# Recognition of emfourin by a helical minibinder

The target is emfourin, a protealysin inhibitor from Burkholderia.

Target sequence: MGTLPPPLCAQIMPTTEPSYVEVERSGGQIPTYRPKVRVDVDRLTADERQRLEELVANARLEHQATGAVNLPFPDAFTYRLTVKLPGCPERTVAFADQDGHPAALDELADWVRSRGAP

Starting binder, 64 residues: NLFLFLFFYFKFLKFYYKMKKILKKNKKKSKGKKKRLYWVMLDRLEDKHYYMHMKAKSMIKANQ

Predicted structure:
Amino acid sequence: MGTLPPPLCAQIMPTTEPSYVEVERSGGQIPTYRPKVRVDVDRLTADERQRLEELVANARLEHQATGAVNLPFPDAFTYRLTVKLPGCPERTVAFADQDGHPAALDELADWVRSRGAP
Amino acid sequence: NLFLFLFFYFKFLKFYYKMKKILKKNKKKSKGKKKRLYWVMLDRLEDKHYYMHMKAKSMIKANQ
């Protein structure tokens, strides 16, 4: 009888729980203005989903710092990227412009933000 | 003076839409760090637009 927990983000049976990616931008000169884009995975084409999975894999979210973002200057933009893929735990990472984060986080966040309504 | 503010507000809106179109076009043509720069410029422009919009709402409400 298998009692082991499932591997982190392993291939898992189909599920009905919501799957999404989301980016919220905050900071800047207007702290109460926090534009957010959310992309529902269920609404993606197969090609779009494959691209998202590549971007998420490249971002190495499980390896990113989970603490508070240290701003390089007072009105720097901060981004909060949340990813929930099927069968994977929800993971949120935060980063700021020019804080030395990996370029892969920018690529994923920009992809998500590009899919928001104009 | 509300009229004077609205005059400058509409001038700002013309600049905003023109600049937004230019920045989006340049962002689409760019890669790497240059594309990141255009994203930041767009974010700064959107902050200014939001500020001007909120100021306009406040000014109109104060004159009712």

The target site centres on the strand residues Arg25, Phe77 and Tyr79. Asp106, Asp110 and Arg113 lie in helix, while loops supply Asp97 and the hydrophobic pair Ile30 and Tyr33. The starting binder meets this surface with its second helix.

Each step mutates the incumbent, the best binder so far. All structures and outcomes here are computed predictions, and none comes from a laboratory measurement.

## Step 1: Arg36 to His, Val40 to His, Tyr50 to Val

On the binder's second helix, Arg36 pairs with target Asp97 and Asp110, Val40 grazes target Phe77 and Asp97, and Tyr50 rests on target Ile30 and Tyr33. With two histidines and a valine in their places, predicted affinity is about the same, and the incumbent stays. Binder His36 and His40 hydrogen-bond to target Asp110 and Asp97 respectively, perhaps offsetting lost salt bridges, while Val50 keeps the tyrosine's partners.

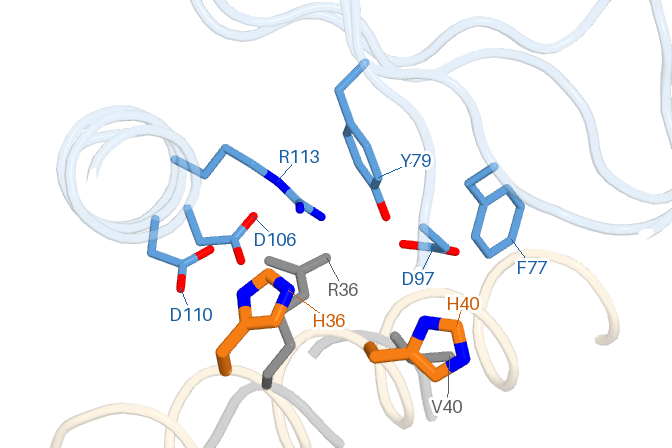
Arg36 to His and Val40 to His near target Asp97 and Asp110, with old side chains gray, new ones orange and target residues blue. In every panel, a dashed line is a polar contact in that particular model; some don't hold up in repeat predictions, and the text doesn't count them.

## Step 2: Trp39 to Tyr, Asp47 to Glu, Tyr50 to His

Besides Tyr50, this step replaces binder Trp39, which lies against target Asp110 and Arg113, and Asp47, which pairs with target Arg25. The variant underperforms in silico. It finds no reliable binding geometry, so contacts cannot explain the loss.

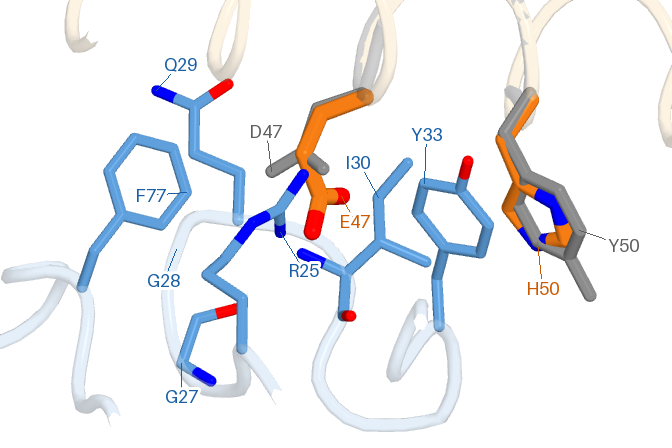
Asp47 to Glu and Tyr50 to His, overlaid on the incumbent's pose near target Arg25, Ile30 and Tyr33.

## Step 3: Arg36 to Tyr, Asp43 to Tyr, Arg44 to Trp

Aromatic rings replace three binder charges: Arg36, Asp43, which bridges target Arg25 and Arg113, and Arg44, which pairs with target Asp75. Predicted affinity is far lower, and the placement is uncertain. Trading so many salt bridges for bulk is a plausible cause.

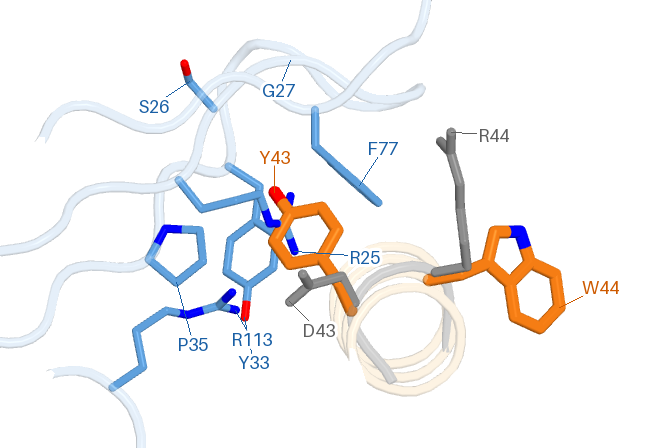
Asp43 to Tyr and Arg44 to Trp, overlaid on the incumbent's pose near target Arg25, Phe77 and Arg113.

## Step 4: Val40 to Arg, Tyr51 to Ile, Ser58 to Glu

Binder Val40 only brushes target Phe77 and Asp97, Tyr51 grazes target Ile30, and Ser58 has no steady partner. The modelled interface improves greatly, and all three mutations enter the incumbent.

Binder Arg40 forms a salt bridge with target Asp97 and lies against Gln98, Ile51 settles on target Ile30, and Glu58 stays free. Binder Lys27 and Lys35 also pair with target Asp110, which Arg36 releases. Charge pairing and closer hydrophobic packing may both contribute, but this step cannot separate them.

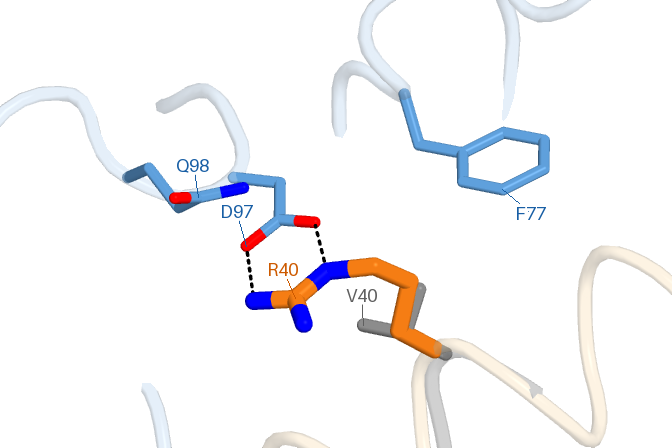
Val40 to Arg beside target Phe77, Asp97 and Gln98.

## Step 5: Arg44 to Lys, Glu46 to Tyr, Asp47 to Asn

Binder Arg44 and Asp47 pair with target Asp75 and Arg25 respectively, while Glu46 skims target Arg25 and Tyr33. Their replacement is predicted to weaken binding sharply. No dependable complex emerges, though neutralising position 47 may be part of the cost.

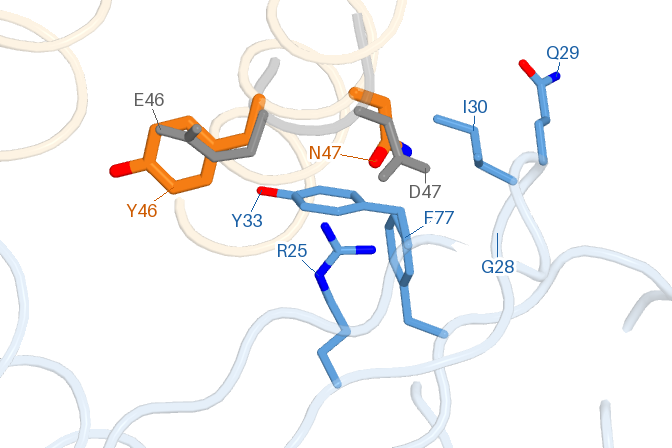
Asp47 to Asn and Glu46 to Tyr, overlaid on the incumbent's pose near target Arg25 and Tyr33.

## Step 6: Arg40 to Asn

A shorter, neutral amide replaces the binder arginine that meets target Asp97 and Gln98. Predicted affinity is lower. Asn40 hydrogen-bonds to Asp97 but loses the salt bridge and the Gln98 contact, suggesting that charge and reach matter here.

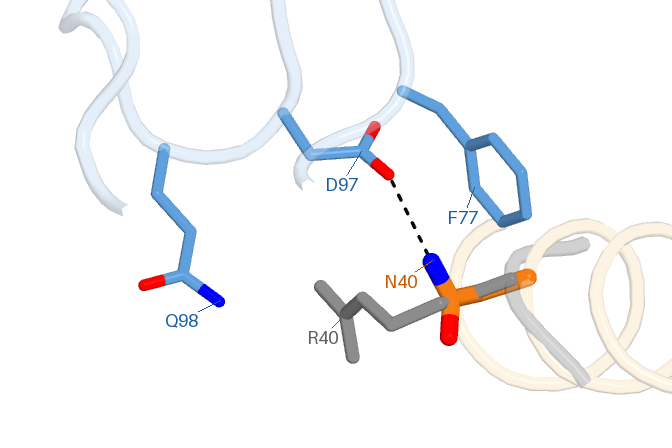
Arg40 to Asn beside target Phe77, Asp97 and Gln98.

## Step 7: Lys27 to Arg, Arg40 to Gly, Tyr50 to Trp

Binder Lys27, on the first helix, pairs with target Asp110, Arg40 pairs with target Asp97, and Tyr50 covers the hydrophobic loop. The modelled interface deteriorates markedly. Trp50 retains target Ile30 and Tyr33, but Arg27 and Gly40 make no lasting contact. Losing Arg40 probably contributes, and glycine may also loosen the helix.

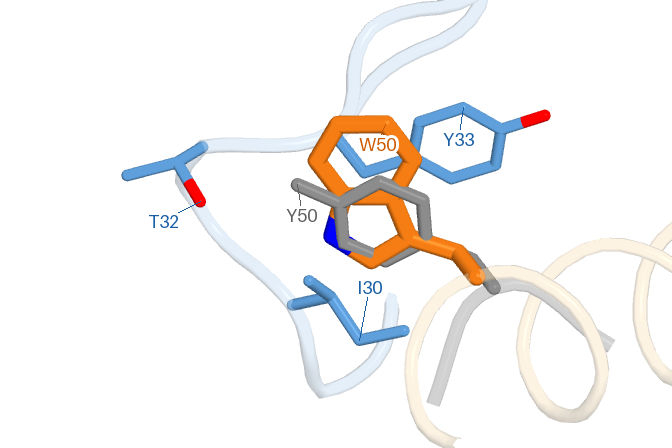
Tyr50 to Trp beside target Ile30, Thr32 and Tyr33.

## Step 8: Arg36 to Pro, Glu46 to Pro, Tyr50 to His

Binder Arg36 now engages target Tyr79, Asp97 and Asp106, Glu46 sits at the rim, and Tyr50 touches target Ile30 and Tyr33. In silico the variant underperforms badly, with no settled placement. Proline lacks a backbone amide hydrogen, so two of them probably disrupt the contact helix.

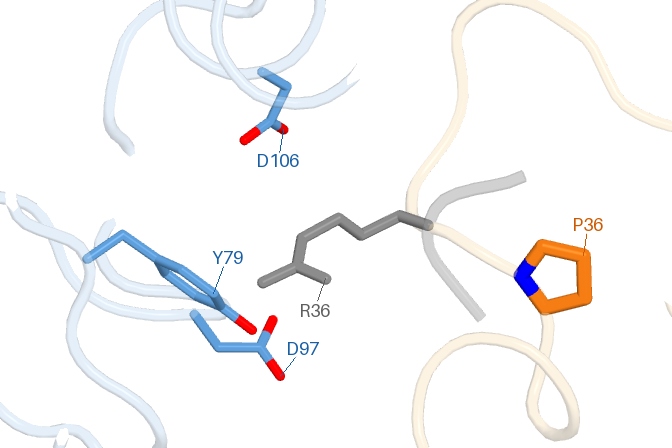
Arg36 to Pro, overlaid on the incumbent's pose near target Tyr79, Asp97 and Asp106.

## Step 9: Lys27 to Ile

A hydrophobic side chain replaces a binder lysine paired with target Asp110. The mutation is predicted to strengthen binding and joins the incumbent.

Ile27 has no steady target partner. Binder Arg36 shifts from target Asp97 to Asp110, which gains a hydrogen bond from binder Trp39 and loses its bridge to Lys35. Similar shifts accompany the losses in steps 6 and 7, so the contacts do not explain this gain.

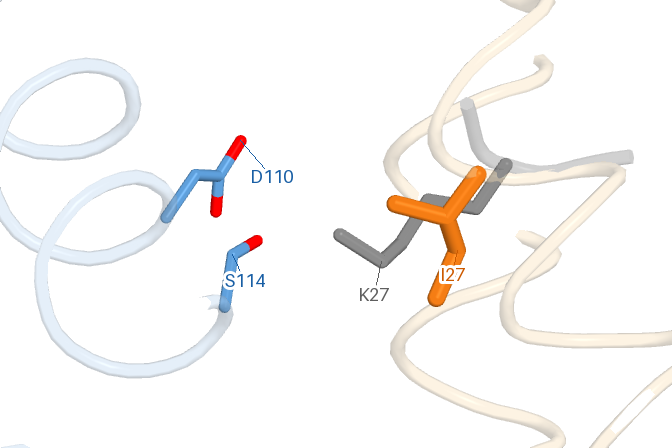
Lys27 to Ile near target Asp110 and Ser114.

## Step 10: Arg36 to His, Trp39 to Tyr, Glu46 to Met

Binder Arg36 bridges target Asp106 and Asp110, Trp39 engages target Asp110 and Arg113, and Glu46 remains peripheral. Predicted affinity falls steeply, and no trustworthy pose results. The grip on the target helix may suffer, although His36 is tolerated in the different setting of step 1.

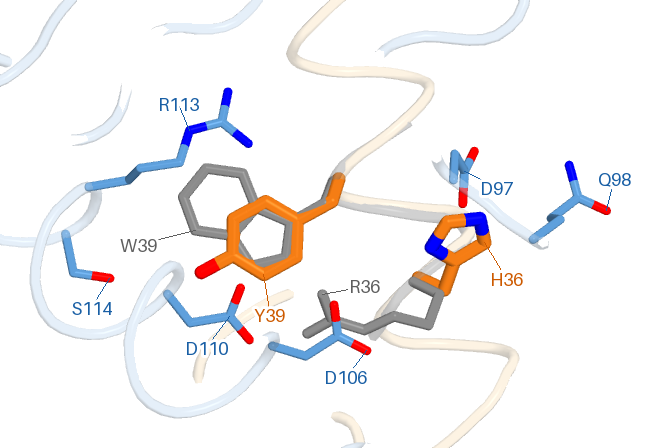
Trp39 to Tyr and Arg36 to His, overlaid on the incumbent's pose near target Asp106, Asp110 and Arg113.

## Step 11: Arg40 to Ser

Binder Arg40 pairs with target Asp97 and leans on Phe77 and Gln98. With serine there, the modelled interface deteriorates. Ser40 merely grazes Phe77, which again points to a preference for a long, positive side chain.

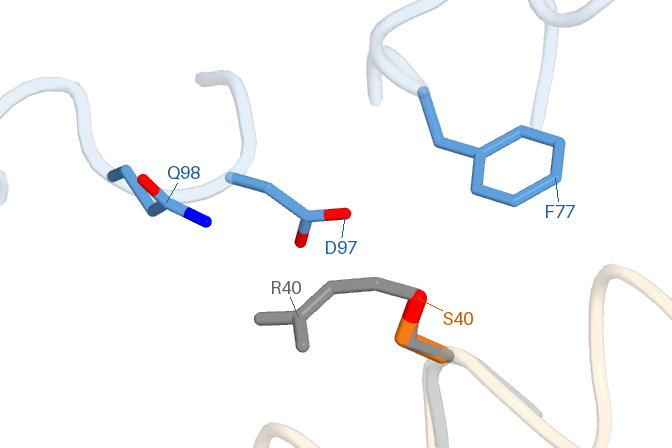
Arg40 to Ser beside target Phe77, Asp97 and Gln98.

## Step 12: Lys20 to Tyr, Asp43 to Glu, Tyr50 to Gln

Binder Lys20 hydrogen-bonds to the backbone of target Pro118, Asp43 links target Arg25, Tyr79 and Arg113, and Tyr50 covers the hydrophobic loop. Together the mutations are predicted to weaken binding greatly, and the geometry is unresolved. Glutamate may be too long for the Asp43 network, but its effect is not isolated.

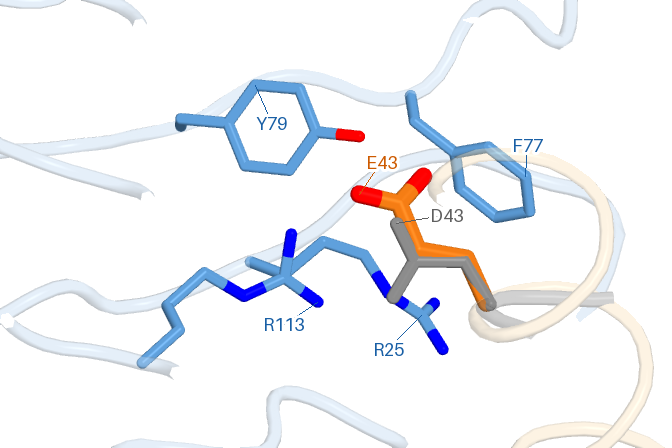
Asp43 to Glu, overlaid on the incumbent's pose near target Arg25, Tyr79 and Arg113.

## Step 13: Arg36 to Lys, Arg44 to Phe, Glu46 to Ile

Binder Arg36 spans target Asp106 and Asp110, Arg44 rests on target Phe77, and Glu46 skims target Arg25 and Tyr33. The variant underperforms by a wide margin in silico. Phe44 keeps Phe77 and Ile46 gains Tyr33, but Lys36 pairs only with Asp106. Lysine's single amine may substitute poorly for the broad guanidinium group, though the other mutations could share the blame.

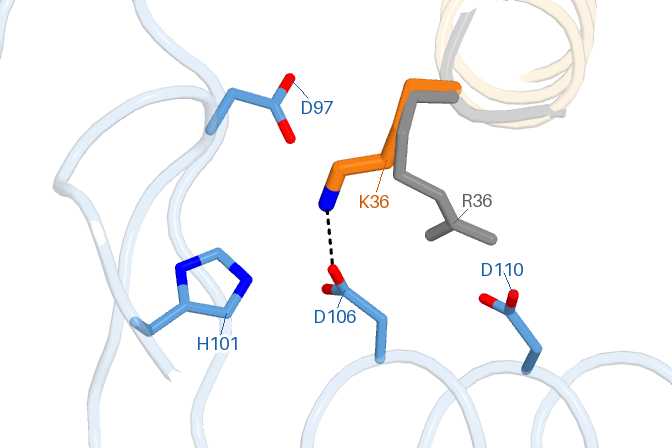
Arg36 to Lys near target Asp97, Asp106 and Asp110.

## Step 14: Glu46 to Trp

A large ring replaces the binder glutamate that hardly reaches target Arg25 and Tyr33. Predicted affinity is essentially unchanged, so the incumbent stands. Binder Trp46 and Lys24 both gain contact with target Pro118, but touching this terminal residue apparently adds little.

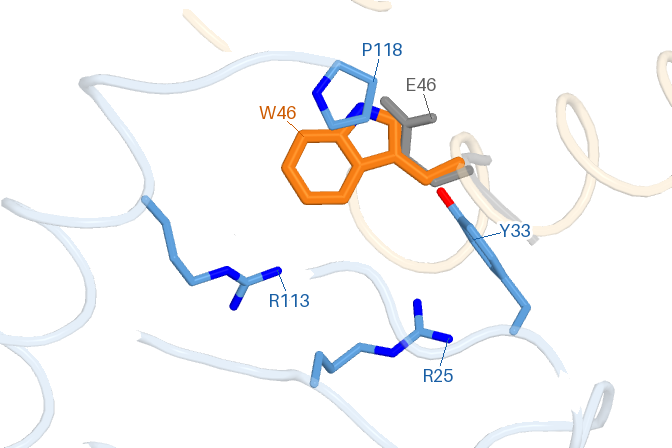
Glu46 to Trp near target Arg25, Tyr33 and Pro118.

## Step 15: Lys35 to Gln, Asp43 to Glu, Asp47 to Met

Binder Lys35 brushes target Asp110, while Asp43 and Asp47 both pair with target Arg25. After mutation, predicted affinity is much lower and no convincing arrangement appears. Disturbing both acidic partners of Arg25 is a likely reason.

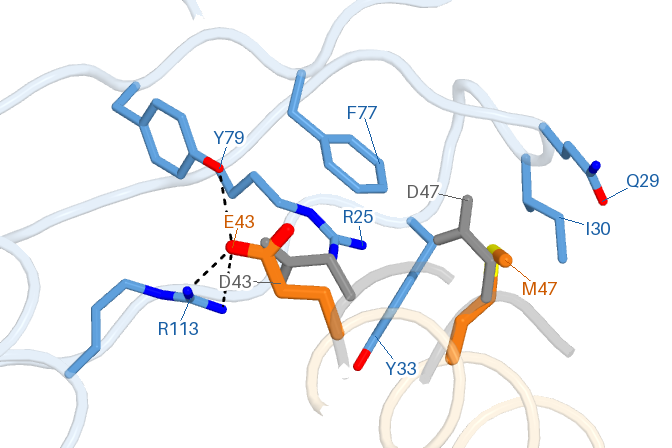
Asp43 to Glu and Asp47 to Met near target Arg25, Phe77 and Arg113.

## Step 16: Trp39 to Tyr, Asp47 to Glu, Lys48 to Phe

Binder Trp39 engages target Asp110 and Arg113, Asp47 meets target Arg25 and Ile30, and Lys48 has no steady partner. The modelled interface deteriorates severely. Tyr39 keeps the packing but loses the hydrogen bond, Glu47 leaves Arg25 for the backbone of target Gln29 and Ile30, and Phe48 stays unengaged. The lost polar contacts may outweigh the new ones.

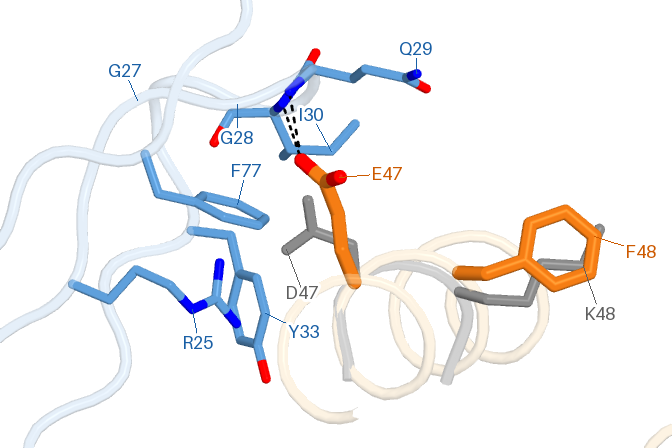
Asp47 to Glu and Lys48 to Phe near target Arg25, Gln29 and Ile30.

## The design with Lys27 to Ile, Val40 to Arg, Tyr51 to Ile and Ser58 to Glu

The best design carries the mutations of steps 4 and 9. It far outperforms the start in silico, and its interface is predicted with confidence.

Final sequence: NLFLFLFFYFKFLKFYYKMKKILKKNIKKSKGKKKRLYWRMLDRLEDKHYIMHMKAKEMIKANQ

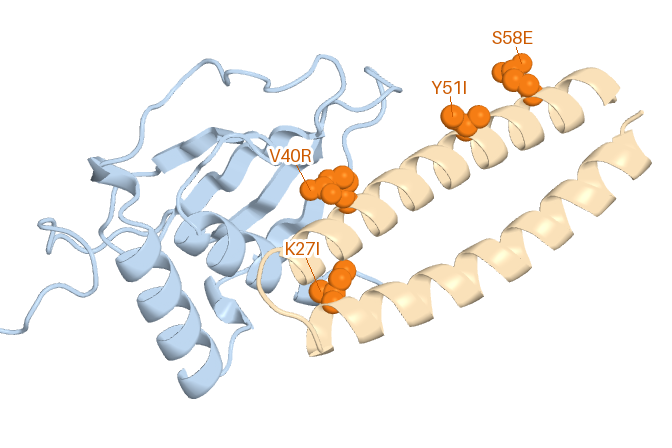
The final complex, with the target pale blue, the binder pale orange and the changed side chains as orange spheres.

## What the target wants

The predictions favor a helix whose charges complement the site. The clearest case is binder Arg40, which reaches target Asp97 and outperforms both asparagine and serine. They also favor isoleucine over lysine at binder position 27, for unclear reasons.

Other preferences rest on combined mutations and are less certain. The favored binder offers Arg36 to target Asp106 and Asp110, and Trp39 to target Asp110 and Arg113. Its short acids, Asp43 and Asp47, face target Arg25, with Asp43 also holding target Tyr79 and Arg113. Hydrophobic side chains at binder positions 50 and 51 cover the target loop around Ile30.

The predictions argue against proline or glycine in the contact helix, and against sets of mutations that lengthen or neutralise the two aspartates. Extra bulk at the rim position 46 brings no predicted gain.